# Reading the interface of a minibinder for a DUF1876 protein

The starting design is a 65-residue helical minibinder that lays two helices against its target, a DUF1876 domain-containing protein from Actinomycetes. Nothing here was measured: the structures and all effects on binding are computed.

Target: MEHTTTWTMNIVIDEHDGQTRAEALLRHGDGTTRTGTGLARRNPRDTDVPEIGDELAVARALADLSHQLLESTATDIEAVTHRPAHLAR

Starting binder: MTAEEIREARELMRQAEELARELERRGKYEAADEVWDVHERAQDEYTLEAMAELREAIEELREEV

Folding the sequences together gives this model.
């Protein structure tokens, strides 16, 4: 039997105290969620180009989420095999 | 990195954010910038070496609070 599973993601970008914060909310197929976060500082010497901070913060949030998924996968494998699992570089 | 190392890394990054913001509240902006610089490297490299540097920075600069 074959299945297709869909996950969705919403990304919220906010600025606070000269920092851009991105939160990537991943919604799994069973409805559970994970959130990755990323921060980017505004460079006061650069022009005010918010898109650069947005992109960097989002990239960092996605990386954080990726590491959480790897942690979860390693933990699940260890629970089945009873041995350590190494999935991240 | 193992699951445990990833969990510790995420906790160190949280602690660094908290420390940097506390240093800013106390007006210690040069120290806060040092913490932010190492935190940014940890976000981008995400290696045991980067986390060790982050841990060291937290331990040293926490004394300024």
């Amino acid at each position: 039997m074959e299945h297709t599973t869909t996950w969705t993601m919403n990304i919220v970008i906010d600025e606070h105290d000269g920092q851009t914060r991105a939160e990537a909310l991943l919604r799994h197929g069973d409805g559970t969620t994970r959130t990755g976060t990323g921060l980017a500082r505004r460079n006061p010497r650069d022009t005010d180009v918010p898109e650069i901070g947005d992109e960097l913060a989002v990239a960092r949030a996605l990386a954080d989420l990726s590491h959480q998924l790897l942690e979860s996968t390693a933990t699940d494998i260890e629970a089945v095999t009873h041995r350590p699992a190494h999935l991240a570089r | 990195m193992t699951a445990e190392e990833i969990r510790e890394a995420r906790e160190l990054m949280r602690q660094a954010e908290e420390l940097a913001r506390e240093l800013e509240r106390r007006g210690k902006y040069e120290a806060a910038d040092e913490v932010w610089d190492v935190h940014e490297r940890a976000q981008d490299e995400y290696t045991l070496e980067a986390m060790a540097e982050l841990r060291e920075a937290i331990e040293e600069l926490r004394e300024e609070v």

On the binder's first helix, Ile6 rests against target His67 and Glu71, and Arg7 and Arg10 pair with target Glu71 and Asp64. On its second, Trp36 lies on the target's strands, while Asp33, Asp37, Glu40 and Asp44 face target Arg41 and Arg60. Each round mutates the incumbent, the best binder so far.

## The helices and the N-terminus

Round 1. What does p.Ile6Val/p.Asp44Tyr do to the starting design?

Prediction: It is predicted to bind much more weakly. Binder Ile6 lay against target His67 and Glu71, and binder Asp44 formed a salt bridge with target Arg60. The mutant cannot be placed reliably, and either the shorter side chain or the lost charge could be responsible.

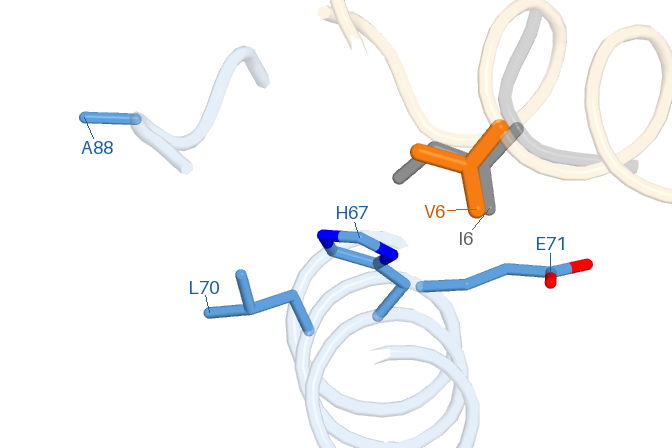
Binder p.Ile6Val near target His67, Leu70 and Glu71, with the old side chain gray, the new one orange and target residues blue. Only one of the repeated predictions is pictured each time, with dashes for its possible hydrogen bonds; the text goes by what most predictions agree on, which may be fewer bonds.

Round 2. How does p.Asp44Asn fare alone?

Prediction: It is predicted to impair binding. Asparagine keeps aspartate's shape but cannot form the salt bridge to target Arg60. The charge probably matters, though the mutant's placement is too uncertain to show new contacts.

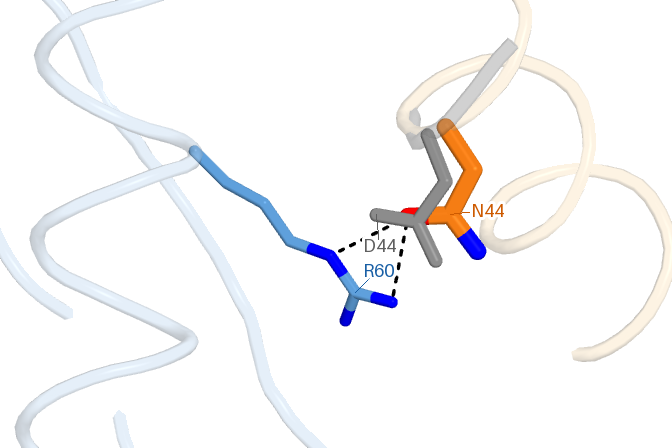
Binder p.Asp44Asn beside target Arg60.

Round 3. What follows from p.Met1His/p.Gln43Glu?

Prediction: The pair is predicted to bind worse. Binder Met1 made a backbone hydrogen bond with target Ala88, while binder Gln43 bonded to the backbone of target Leu39 and leaned on Arg60. Glutamate lacks glutamine's hydrogen-bond donor, but no dependable structure emerges and the mutations cannot be separated.

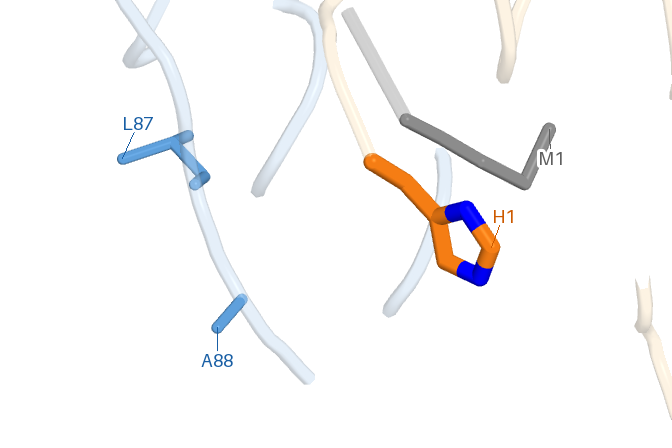
Binder p.Met1His near target Leu87 and Ala88.

Round 4. What is the effect of p.Asp37Ser, in the second helix?

Prediction: Binding is predicted to stay about the same, so the starting design remains the incumbent. A hydrogen bond replaces the salt bridge to target Arg41. Binder Asp33 and Glu40 also pair with that arginine in the starting design, which may make this charge dispensable.

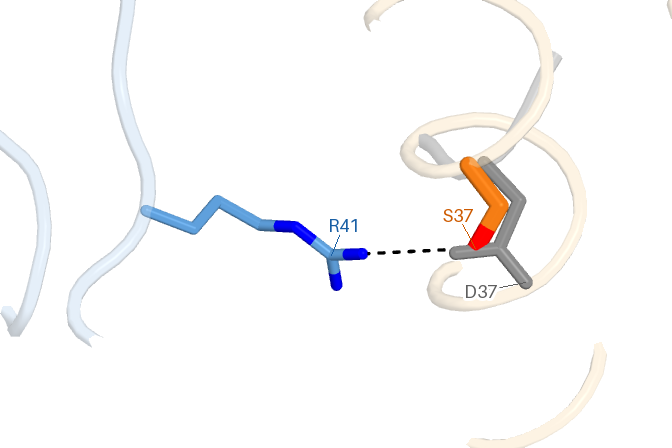
Binder p.Asp37Ser beside target Arg41.

Round 5. How does p.Ile6Phe/p.Asp37Glu compare?

Prediction: It is predicted to bind much more tightly and becomes the incumbent. Binder residue 6 trades target His67 for Leu70 while staying on Glu71, and binder Glu37 only grazes Arg41, the former salt-bridge partner. Binder Ala3 gains target Thr75 and Glu78, and Met1's backbone bond moves from target Ala88 to Leu87. Binder Trp36 and Glu40 lose target Gln19 and Arg41, respectively. An aromatic ring against leucine is a plausible gain, but neither mutation is tested alone.

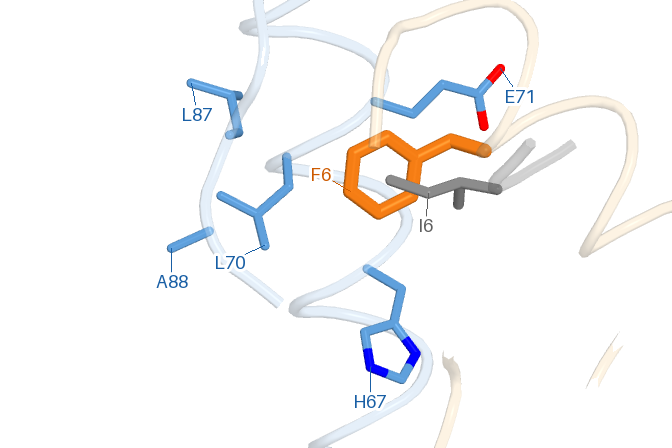
Binder p.Ile6Phe among target His67, Leu70, Glu71 and Leu87.

## The loops and the charged contacts

Round 6. What does p.Thr47Asp do in the loop after the second helix?

Prediction: This mutation is predicted to improve binding and is carried forward. Binder Thr47 had no lasting contact, whereas aspartate just reaches target Arg89. Binder Phe6 also gains target Leu87. Attraction between opposite charges may help even without a settled salt bridge.

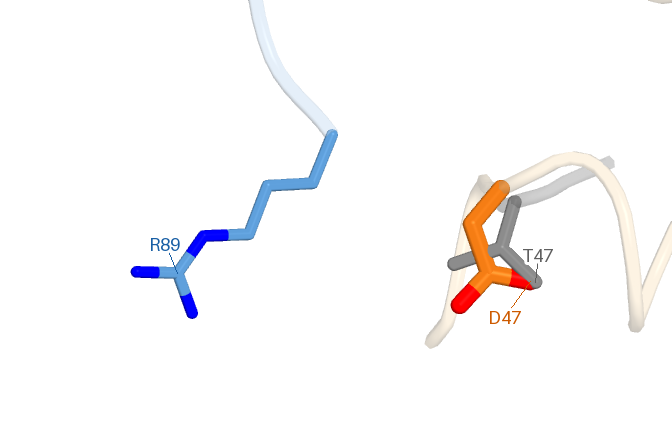
Binder p.Thr47Asp near target Arg89.

Round 7. What about p.Thr2Lys/p.Arg21Tyr?

Prediction: Together they are predicted to impair binding severely. Lysine lies on target His86 as threonine did. Tyrosine gives up binder Arg21's faint contact with target Gln19 and Leu39, while binder Arg10 gains a salt bridge to target Asp64. These modest changes do not explain the drop.

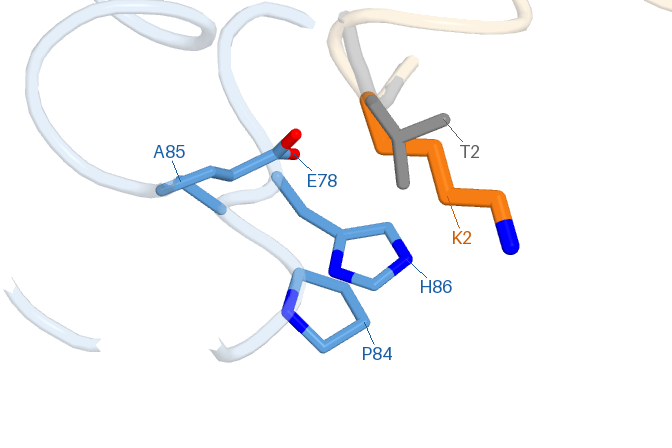
Binder p.Thr2Lys near target Glu78, Pro84 and His86.

Round 8. What happens with p.Glu40Asp?

Prediction: The mutant is predicted to bind more weakly. Binder Glu40 both paired with target Arg60 and packed against it. Aspartate, one methylene shorter, keeps only the salt bridge, suggesting that reach matters as well as charge.

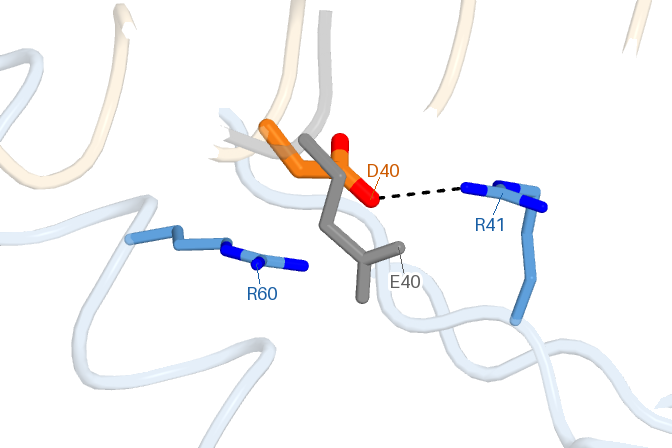
Binder p.Glu40Asp near target Arg41 and Arg60.

Round 9. How does p.Arg7Gly affect the design?

Prediction: It is predicted to bind far worse. Binder Arg7 rested on target Glu71, which glycine hardly touches. Binder Phe6 loses target Leu87, although Arg10 gains a salt bridge with target Asp64. Glycine probably costs both contact surface and helix stability.

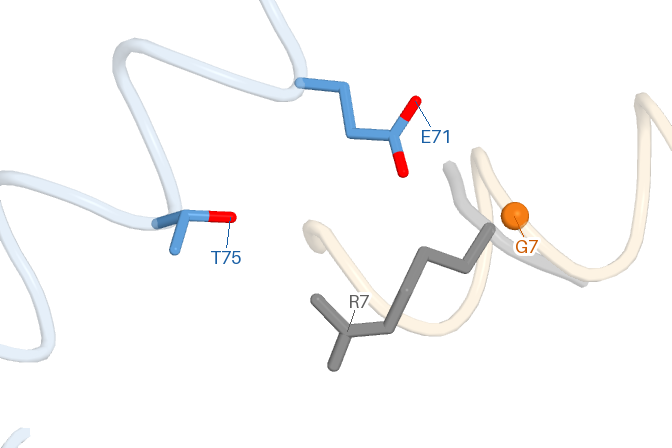
Binder p.Arg7Gly near target Glu71 and Thr75.

Round 10. Where does p.Met1Val/p.Glu40Gly lead?

Prediction: This pair is predicted to bind much more weakly. Valine keeps the backbone bond to target Leu87, loses the one the incumbent makes to Ala88, and touches Arg89. Glycine replaces the packing and salt bridge at target Arg60 with a backbone hydrogen bond. Binder Ala3 and Phe6 also lose target Glu78 and Leu87, respectively. Either mutation could contribute.

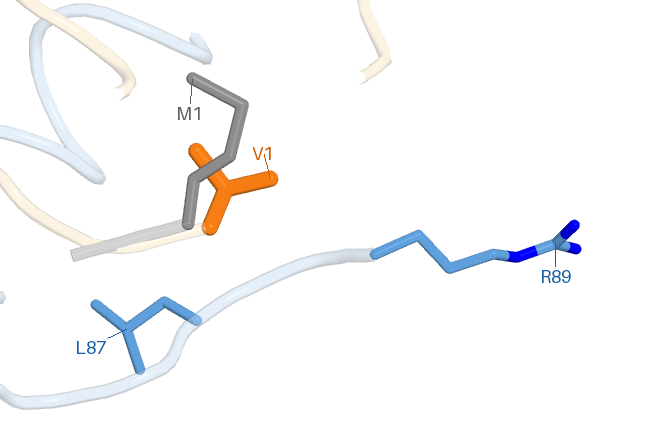
Binder p.Met1Val near target Leu87 and Arg89.

Round 11. And p.Met1Trp by itself?

Prediction: Tryptophan is predicted to impair binding greatly. Like valine, it keeps the bond to target Leu87, loses Ala88 and rests on Arg89, and binder Phe6 again leaves Leu87. Methionine's flexible, unbranched side chain may let the N-terminus sit better along this target loop.

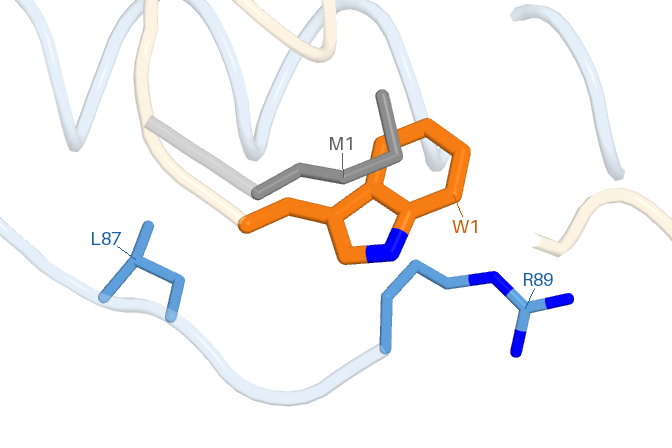
Binder p.Met1Trp near target Leu87 and Arg89.

## The nonpolar contacts and the second helix

Round 12. What does p.Phe6Ile/p.Trp36Gln do?

Prediction: It is predicted to bind worse. Isoleucine touches target His67 and Glu71, giving up phenylalanine's contacts with Leu70 and Leu87. Glutamine keeps tryptophan's contact with target Arg41 but loses Leu39. The binder shifts, and its N-terminus lets go of target His86 and Leu87. Reduced nonpolar contact at either site could account for the result.

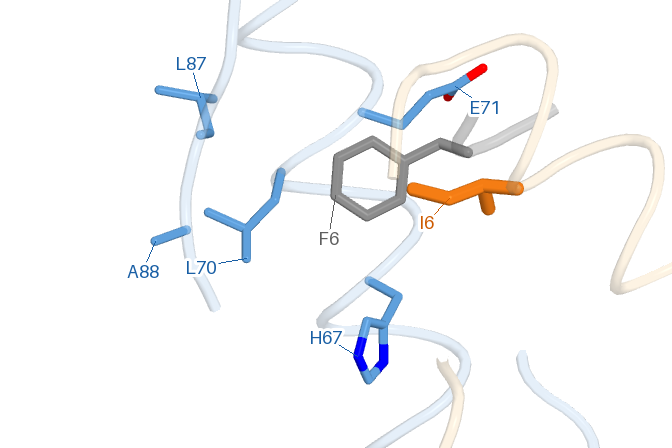
Binder p.Phe6Ile among target His67, Leu70, Glu71 and Leu87.

Round 13. How does the charge reversal p.Glu40Arg fare?

Prediction: The design is predicted to bind far more weakly. The salt bridge and packing with target Arg60 dwindle to a glancing contact, as expected between like charges. The disruption spreads: binder Asp44 loses its own bridge to Arg60, and Gln43 its bond to target Leu39.

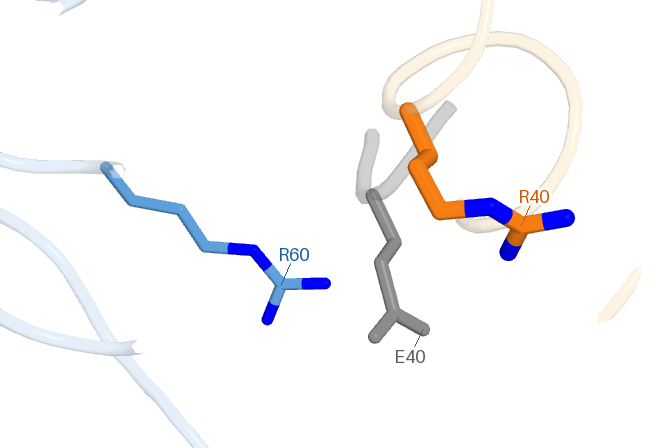
Binder p.Glu40Arg beside target Arg60.

Round 14. What comes of p.Asp47Gln?

Prediction: It is predicted to impair binding sharply. The light contact with target Arg89 disappears, and binder Phe6 moves off target Leu87 toward His67. Neutral threonine and glutamine both trail aspartate, which supports a role for charge, though so faint a contact hardly explains the size of this loss.

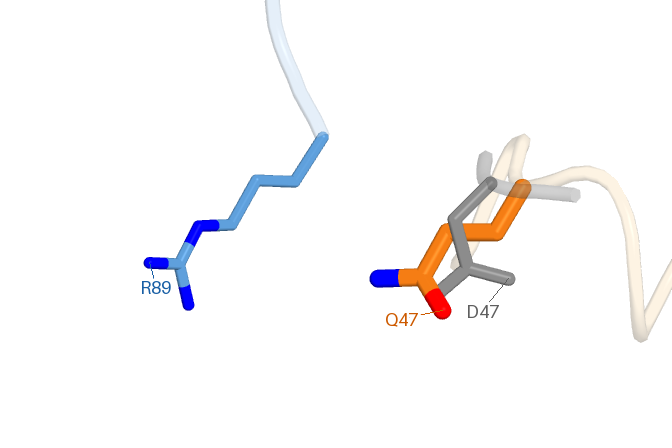
Binder p.Asp47Gln near target Arg89.

Round 15. What is the outcome of p.Glu40Tyr/p.Gln43Met?

Prediction: The combination is predicted to bind worse. Tyrosine packs against target Leu39 and Arg60 and bonds to the Leu39 backbone, as binder Gln43 did before. Methionine turns to target Ala63, Asp64 and His67. However, binder residues 40 and 44 both lose their salt bridges to Arg60, and the new packing apparently does not compensate.

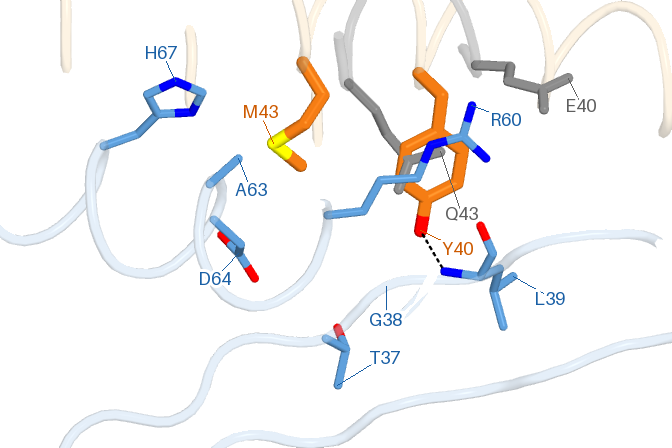
Binder p.Glu40Tyr/p.Gln43Met near target Leu39, Arg60, Ala63, Asp64 and His67.

Round 16. What about p.Gln43Tyr alone?

Prediction: It is predicted to bind much worse. Tyrosine still leans on target Arg60, but its hydrogen bond goes to the backbone of target Thr37 instead of Leu39. Glutamine's length and amide may fit this strand edge better.

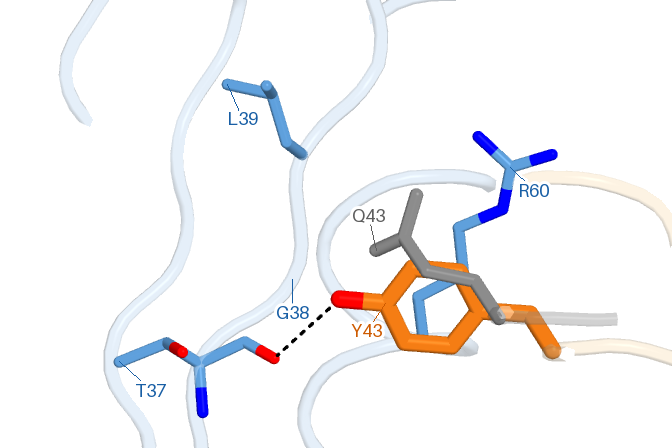
Binder p.Gln43Tyr near target Thr37, Leu39 and Arg60.

Round 17. What does p.His39Phe change?

Prediction: The mutant is predicted to bind more tightly and becomes the incumbent. Binder His39 only brushed target Leu39, while phenylalanine packs against it, probably because a nonpolar ring suits leucine better. Binder Glu40 shifts its packing from target Arg60 to Arg41 and now forms salt bridges with both.

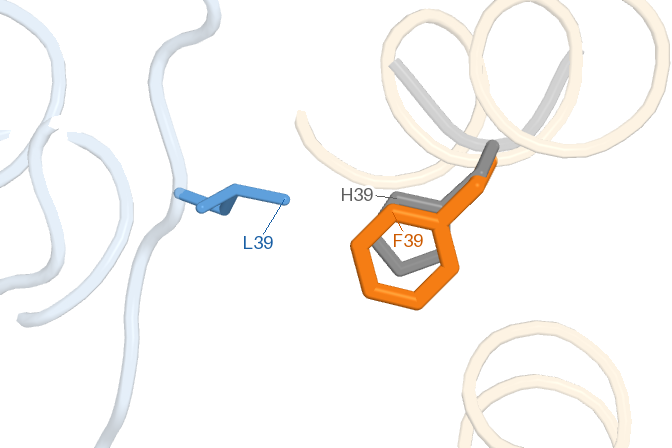
Binder p.His39Phe beside target Leu39.

Round 18. How does p.Phe6Ile/p.Glu37Asp fare in this background?

Prediction: Restoring these starting residues is predicted to impair binding heavily. Aspartate regains the salt bridge to target Arg41, but isoleucine swaps target Leu87 for His67, and binder Ala3 loses target Thr75 and Glu78. This fits round 5, again without isolating either mutation.

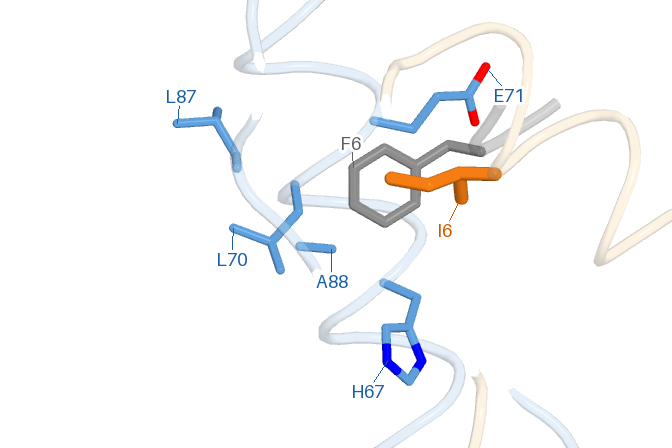
Binder p.Phe6Ile near target His67, Leu70, Glu71 and Leu87.

Round 19. What results from p.Glu40Trp?

Prediction: It is predicted to bind far more weakly. Tryptophan lies on target Leu39 and Arg60 but cannot replace glutamate's salt bridges to Arg41 and Arg60. Binder Phe39 and Gln43 both lose their hold on target Leu39, suggesting that the large ring crowds them out.

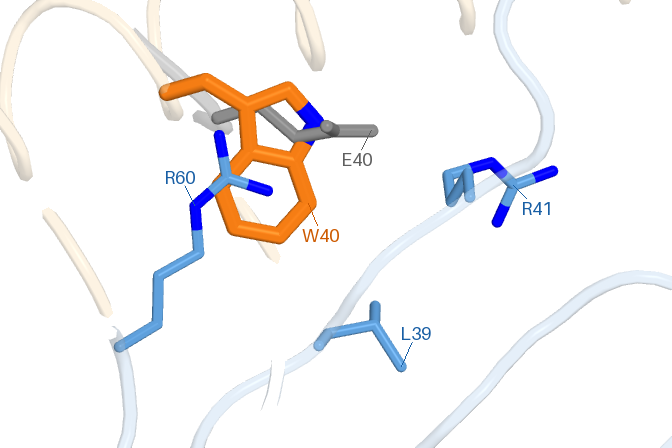
Binder p.Glu40Trp near target Leu39, Arg41 and Arg60.

## The whole interface

The best design is that of round 17, carrying p.Ile6Phe/p.Asp37Glu/p.His39Phe/p.Thr47Asp. It is predicted to bind much more tightly than the starting design, with a confidently modelled interface.

Final binder: MTAEEFREARELMRQAEELARELERRGKYEAADEVWEVFERAQDEYDLEAMAELREAIEELREEV

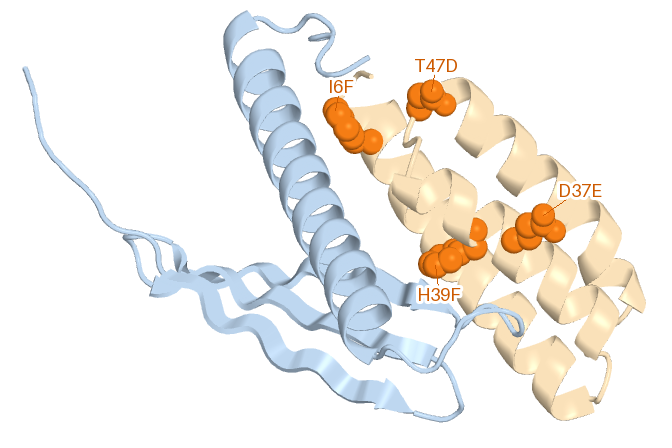
The final complex, with the target pale blue, the binder pale orange and side chains that differ from the start as orange spheres.

The predictions favor aromatic side chains against the target's leucines: binder Phe39 and Trp36 on Leu39, and Phe6 on Leu70 and Leu87. Of these, only Phe39 was tested alone. At the binder's N-terminal end, they favor Met1 along the target's C-terminal loop and Arg7 against target Glu71.

They also favor acids facing the target's arginines: binder Glu40 between Arg41 and Arg60, Asp44 at Arg60, and Asp47 near Arg89. Binder Gln43 supplies an amide for the backbone of target Leu39, while position 37 tolerated serine in the starting design.

The changes to avoid, by these predictions, are shortening, reversing or removing the charged side chain at binder position 40, neutralizing 44 or 47, placing glycine at 7, and putting a bulky ring at 1, 40 or 43.